# Side-chain replacements in a minibinder against a HicA family toxin

The target is an addiction module toxin of the HicA family, or possibly one domain of it, from bacteria of the candidate phyla.

Target sequence: MPKLYSARVIIKSFKKAGFYKVSQKGSHVKLKGFWRGKLQTIIIPNHKEVAMGTFQSILNQASMTLEEFLKVIFLPFFFKPEAFSQNL

Starting design, a minibinder of 70 residues: EEEEERKRRILRILFPLYLIVHAIALIVFLRMKEAEEEGDEEEENEAARELNDLRMMRHILEQMGEAVNQ

The binder meets the target with two helices. On helix 1, L11, L14, F15 and Y18 gather around target F84, while H22, L26 and F29 lie against target F77. Binder E36 and E44 form salt bridges with target K12 and K15. Helix 2 runs past target Y20, K21 and F34 and reaches target A83.

Every structure and binding effect described here is computed, and none comes from an experiment. Each design makes one replacement in the template, meaning the best design so far.

1. Under M56W, the interface with the target is predicted to become weaker. Binder M56, on helix 2, rests against target F34, and with tryptophan there the binder cannot be placed reliably. A rigid double ring may not fit where flexible methionine does. The starting design remains the template.

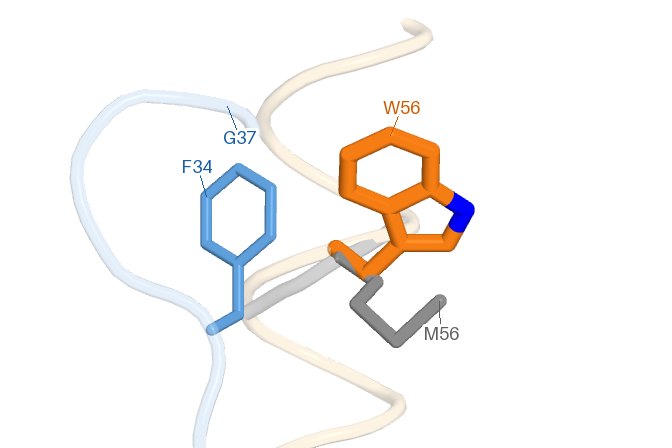
M56W beside target F34 and G37, with the old side chain gray, the new one orange and target residues blue. These views use one predicted model apiece and draw its polar contacts as dashes; a bond that most other predictions lack is treated as absent in the text.

2. Carrying L51Y, the modelled complex appears more stable than the template. Leucine on helix 2 only grazes target K15, K16 and G18, whereas tyrosine settles against target G18 and F77. Glycine leaves the backbone exposed, and a broad ring probably covers that surface better. L51Y enters the template.

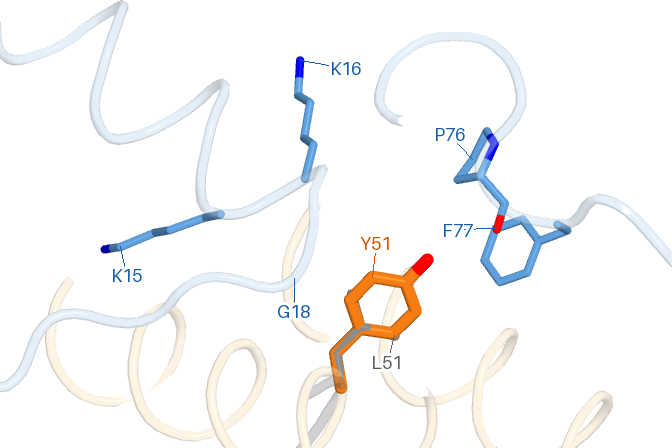
L51Y with target K15, K16, G18, P76 and F77.

3. Computed against the template, K33W is flat for binding. On helix 1, a positive charge near target K16 gives way to a ring that leans on that lysine. Binder E36 gains a salt bridge to it, but binder F29 and Y51 lose target F77, so gains and losses may cancel. The template keeps K33.

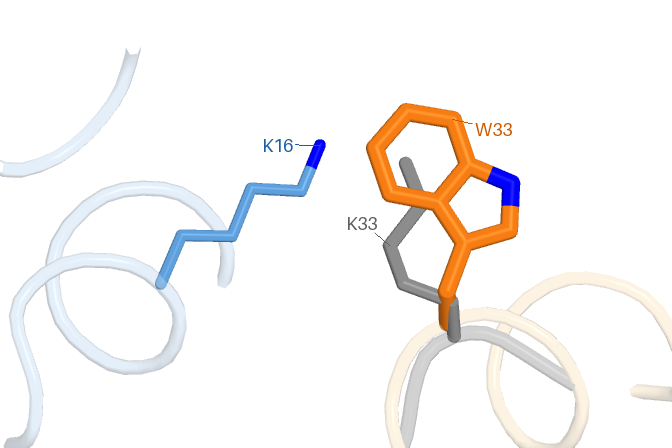
K33W next to target K16.

4. With M32I, the interface is expected to grow stronger. Both side chains reach from helix 1 to target K15. Binder E36 switches its salt bridge from target K12 to K16, binder Y18 and N45 add contact with target K80 and K15 respectively, and binder F29 and Y51 leave target F77. The shorter, branched isoleucine may let the helices seat differently, though no single contact explains the gain. M32I is carried forward.

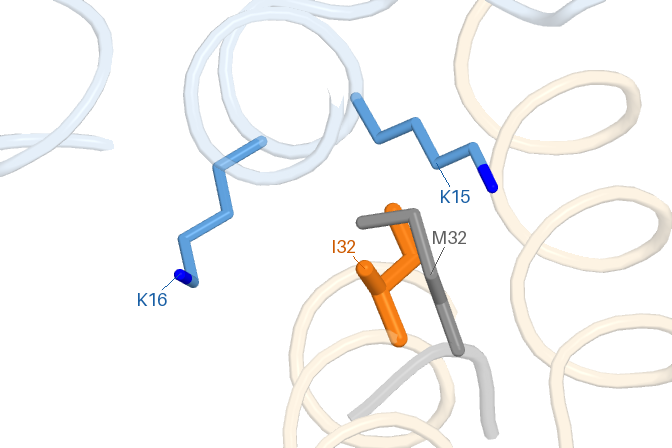
M32I with target K15 and K16.

5. With Y18N, the predicted complex looks less stable than the template. Binder Y18, on helix 1, lies among target F79, K80 and F84 and hydrogen bonds to the K80 backbone. Asparagine still meets both phenylalanines but loses K80, as does binder E62. Tyrosine's reach seems to help hold this target loop, and Y18 stays.

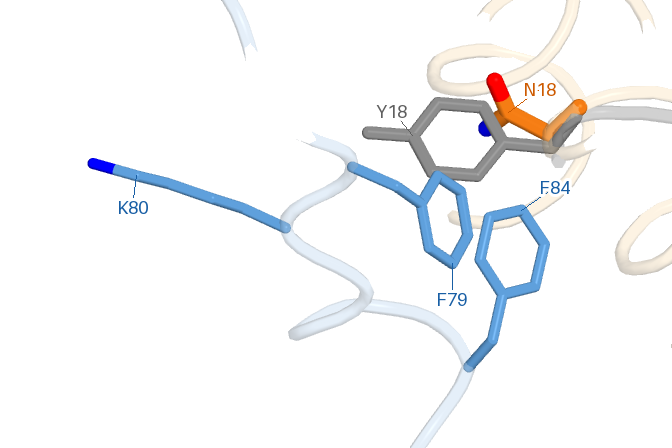
Y18N among target F79, K80 and F84.

6. H59Y is computed to be neutral for binding. Tyrosine preserves this helix 2 position's contacts with target F34 and G37 and adds target R36, while binder E66 forms a salt bridge with target K80. Contacts with flexible, charged side chains may be worth little here. The template is unchanged.

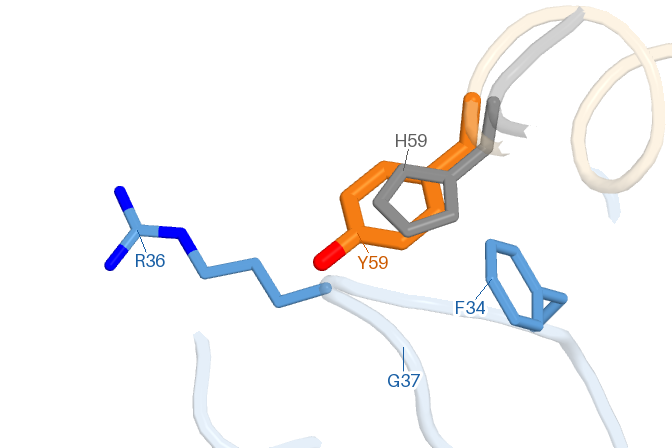
H59Y beside target F34, R36 and G37.

7. Under A48Y, the interface is predicted to become far weaker. Binder A48, on helix 2, fits against target K15 and Y20, and the tyrosine variant yields no trustworthy arrangement of the complex. The likely cause is crowding, since a gap suited to a methyl group cannot easily take a ring. A48 is retained.

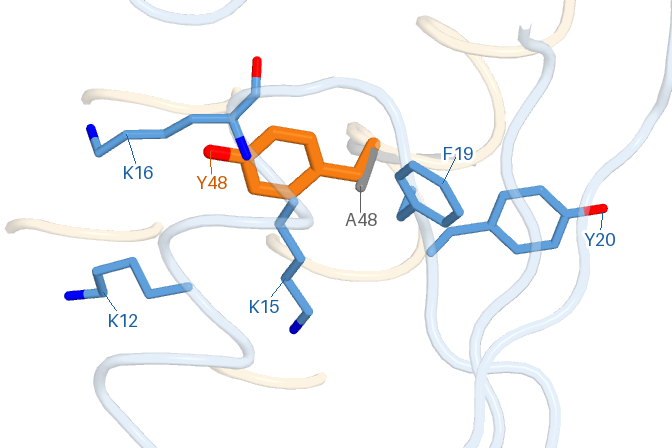
A48Y with target K12, K15, K16, F19 and Y20.

8. Carrying H22N, the modelled complex appears about as stable as the template. Histidine on helix 1 touches target F77 and F79 and hydrogen bonds to the F77 backbone, while asparagine keeps only F79. That bond apparently adds little, perhaps because water can serve as well. The template keeps H22.

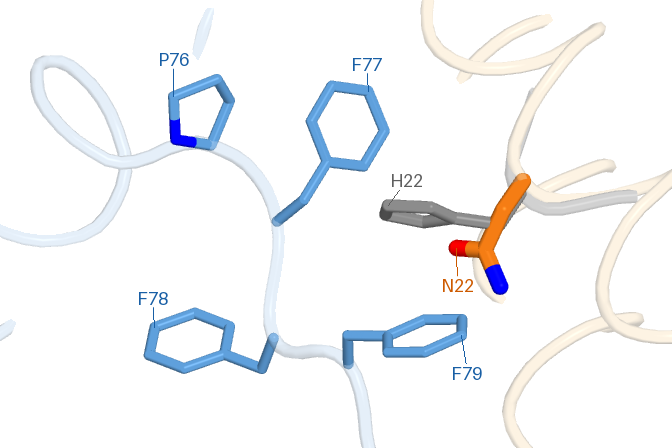
H22N along target P76, F77, F78 and F79.

9. The computed effect of E66I on binding is flat. Glutamate and isoleucine both touch target A83 from near the end of helix 2. The more hydrophobic side chain finds no additional partner, which may be why it brings no benefit. It is not adopted.

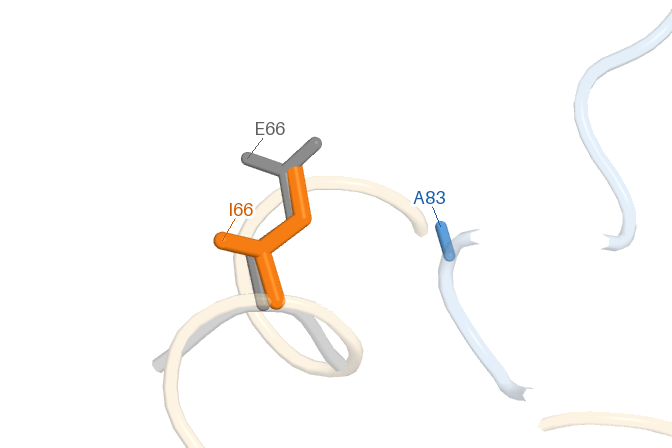
E66I next to target A83.

10. Under F15Y, the interface is expected to be neither stronger nor weaker. The helix 1 ring stays on target F84 and exchanges target P81 for K80 and L88. Among the shifts nearby, binder Y18 gains target P81 but loses F79 and K80, including the backbone hydrogen bond. This looks like an even trade, and binder F15 remains.

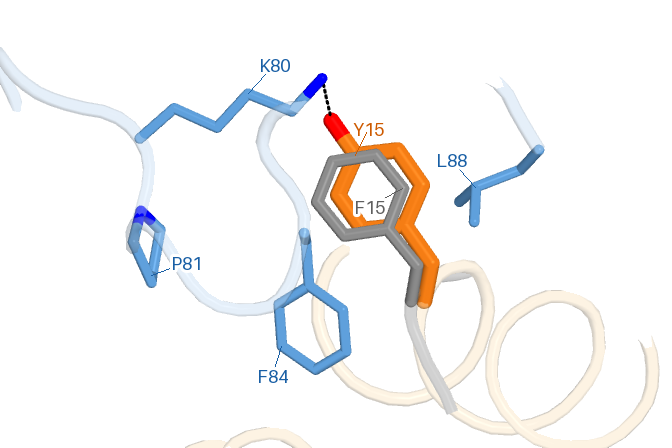
F15Y with target K80, P81, F84 and L88.

11. With I32D, the predicted complex is far less stable than the template. Binder I32 lies against target K15, and aspartate leaves the binder without a dependable placement. An acid beside a lysine might seem attractive, but much of lysine is hydrocarbon. Methionine and isoleucine can both cover that stem, whereas a short, charged group probably pays heavily for shedding water. I32 stays.

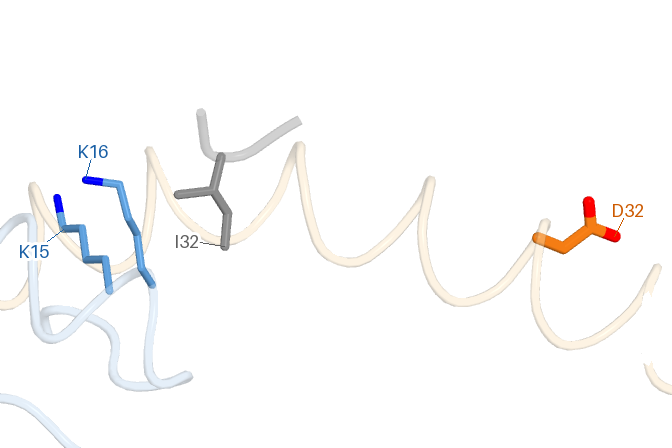
I32D laid onto the earlier design's pose, near target K15 and K16.

12. Computed against the template, Y51D is strongly negative for binding. Binder Y51 covers target G18, and with aspartate no convincing complex emerges. The replacement removes the ring and presumably brings a charge toward backbone that offers little to compensate it. The template keeps Y51.

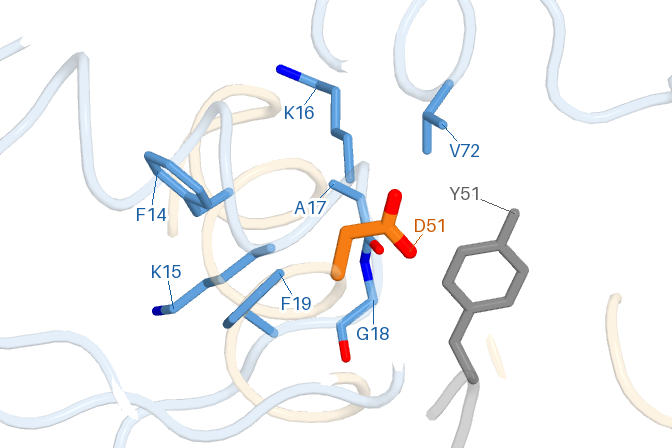
Y51D laid onto the earlier design's pose, with target residues including K15, K16, A17 and G18.

13. Under Y51E, the interface is predicted to become much weaker. Again the tyrosine over target G18 is removed, and the binder's position becomes uncertain. Glutamate's extra length is no remedy. Taken with leucine and aspartate, this suggests that the site favors a large, uncharged surface, so Y51 remains.

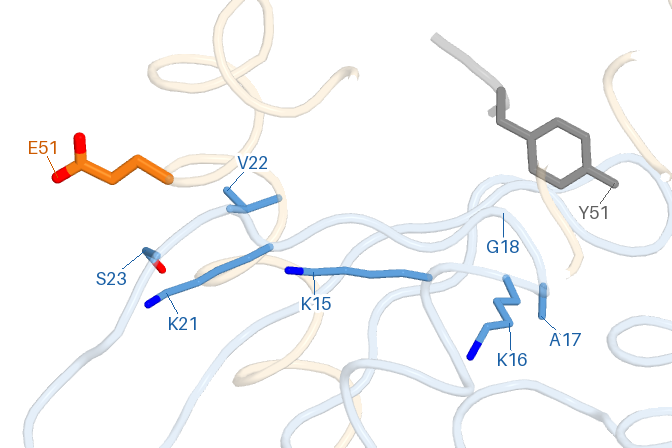
Y51E laid onto the earlier design's pose, with target residues including K16, G18 and K21.

14. Carrying E4Q, the modelled complex seems as stable as the template. Near the start of helix 1, either side chain hydrogen bonds to target Q86. A neutral amide can pair with an acid or another amide, so the charge is probably dispensable. The template is unchanged.

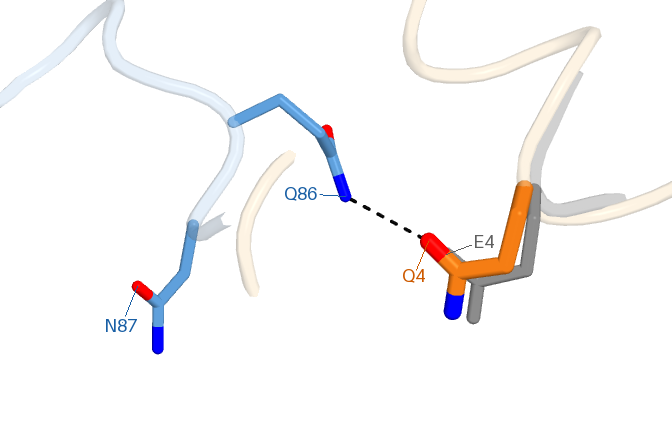
E4Q beside target Q86 and N87.

15. F29L leaves computed binding about level with the template. Leucine on helix 1 maintains the contacts with target K16 and P76, while binder L19 and K33 pick up target F79 and K16 respectively. Nonpolar bulk appears sufficient here, aromatic or not. With nothing gained overall, F29 stays.

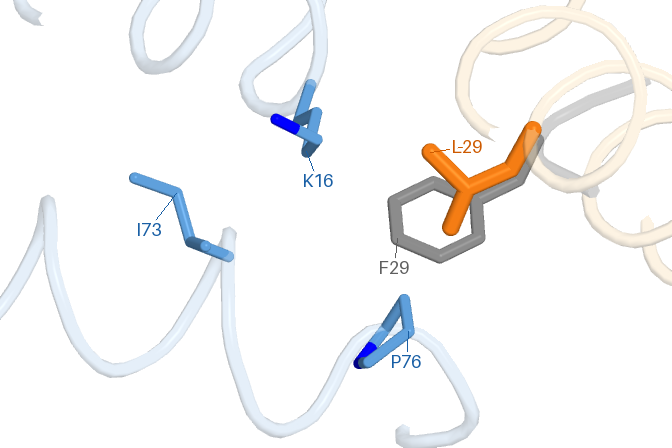
F29L with target K16, I73 and P76.

16. With N69L, the predicted interface becomes neither stronger nor weaker. At the end of helix 2, a hydrogen bond to the backbone of target A83 is exchanged for packing against that residue. Nearby, binder Y18 shifts from target K80 to P81, and binder L11 reaches target L88. Nonpolar contact may make up for lost hydrogen bonding. N69 is kept.

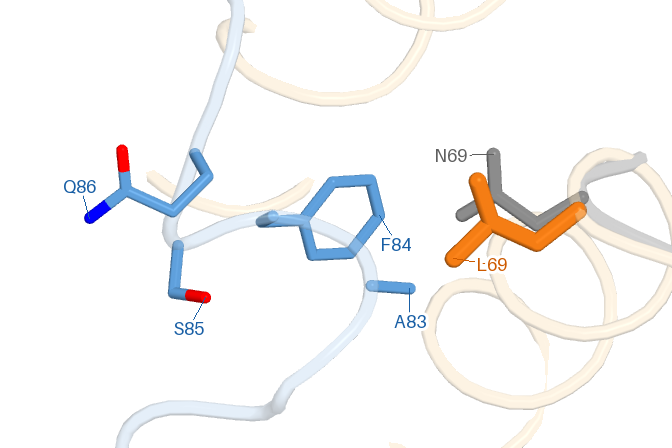
N69L near target A83, F84, S85 and Q86.

17. Carrying N52G, the modelled complex appears more stable than the template. Asparagine on helix 2 touches target Y20 and hydrogen bonds to the backbone of target F34, while glycine hardly meets the target. However, binder F29, N45 and Y51 gain target I73, Y20 and K16 respectively, as binder H22 and L26 release target F77. Removing the side chain may let its neighbours settle closer, outweighing glycine's usual cost in a helix. N52G joins the template.

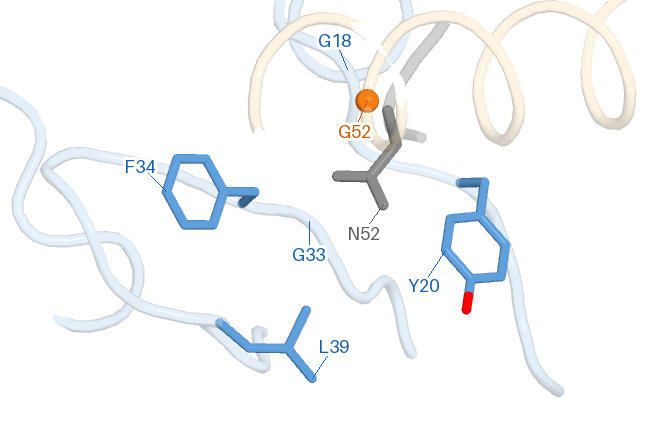
N52G with target G18, Y20, G33, F34 and L39.

18. Computed against the template, R58A makes little difference to binding. Arginine on helix 2 only skims target L75, P76 and F78. Alanine sits against that phenylalanine, as binder H22 now does, but binder R55 loses its hydrogen bonds to the backbone of target A17 and F34. The changes plausibly offset each other, and R58 stays.

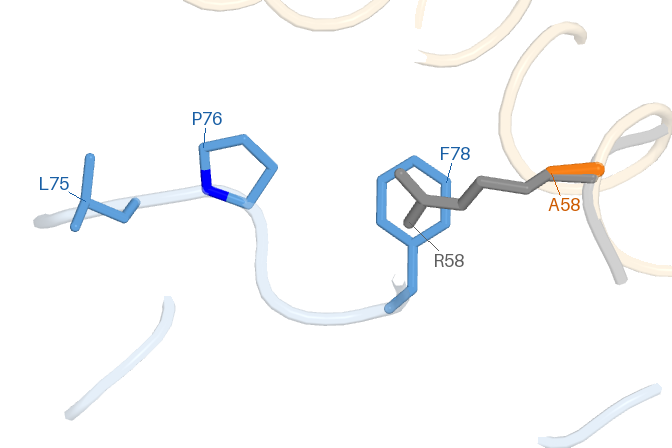
R58A beside target L75, P76 and F78.

19. Under N69S, the interface is expected to weaken. In this template, binder N69 hydrogen bonds to the backbone of target A83 and S85, which serine scarcely reaches. Contacts also shift farther away, with binder F29 losing target I73. Serine seems too short to provide either asparagine's bonds or leucine's packing. The template keeps N69.

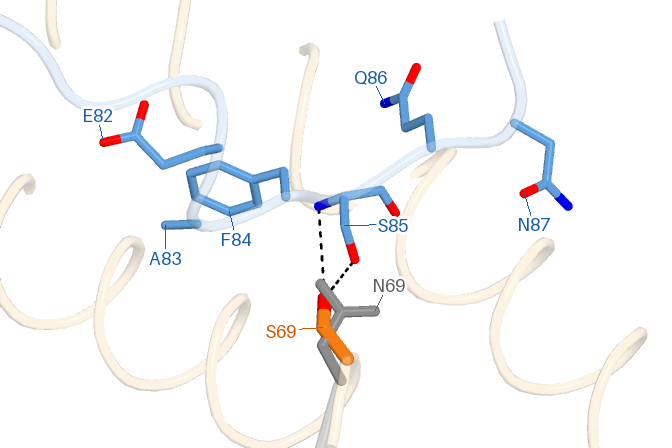
N69S along the target stretch from E82 to N87.

The best design overall carries M32I, L51Y and N52G, and it is predicted to bind far better than the starting design, with a confidently modelled interface.

Final sequence: EEEEERKRRILRILFPLYLIVHAIALIVFLRIKEAEEEGDEEEENEAAREYGDLRMMRHILEQMGEAVNQ

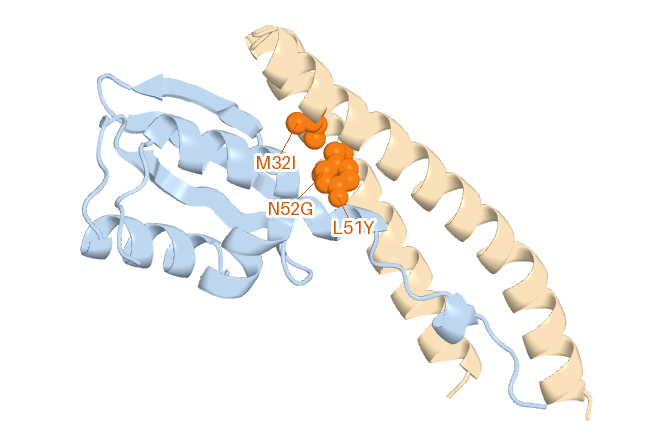
The whole final complex, with the target pale blue, the binder pale orange and the side chains that differ from the start as orange spheres.

On helix 1, the predictions favor a nonpolar and aromatic face for the target stretch from F79 to F84. Binder L11, L14, F15 and Y18 surround target F84, and position 18 does better with tyrosine, which also reaches the backbone of target K80, than with asparagine. Binder position 29 accepts phenylalanine or leucine, and position 32 prefers isoleucine to methionine. Binder E36 and E44 supply salt bridges to target K12, K15 and K16, although neither glutamate is tested by replacement.

On helix 2, the predictions favor matching size to the space around target K15 to Y20: alanine at binder position 48, glycine at 52 and a broad tyrosine at 51. Binder N45 and R55 hydrogen bond to the target backbone, and flexible M56 suits target F34. Binder position 69 appears to need enough length to reach target A83, through either a hydrogen bond or packing.

The replacements predicted to harm binding are bulky rings at binder positions 48 and 56, acids at 32 and 51, and shorter side chains at 18 and 69. Larger rings at binder positions 33 and 59, or a hydrophobic side chain at 66, bring no predicted gain, so a close fit seems to matter more to this target than added contact.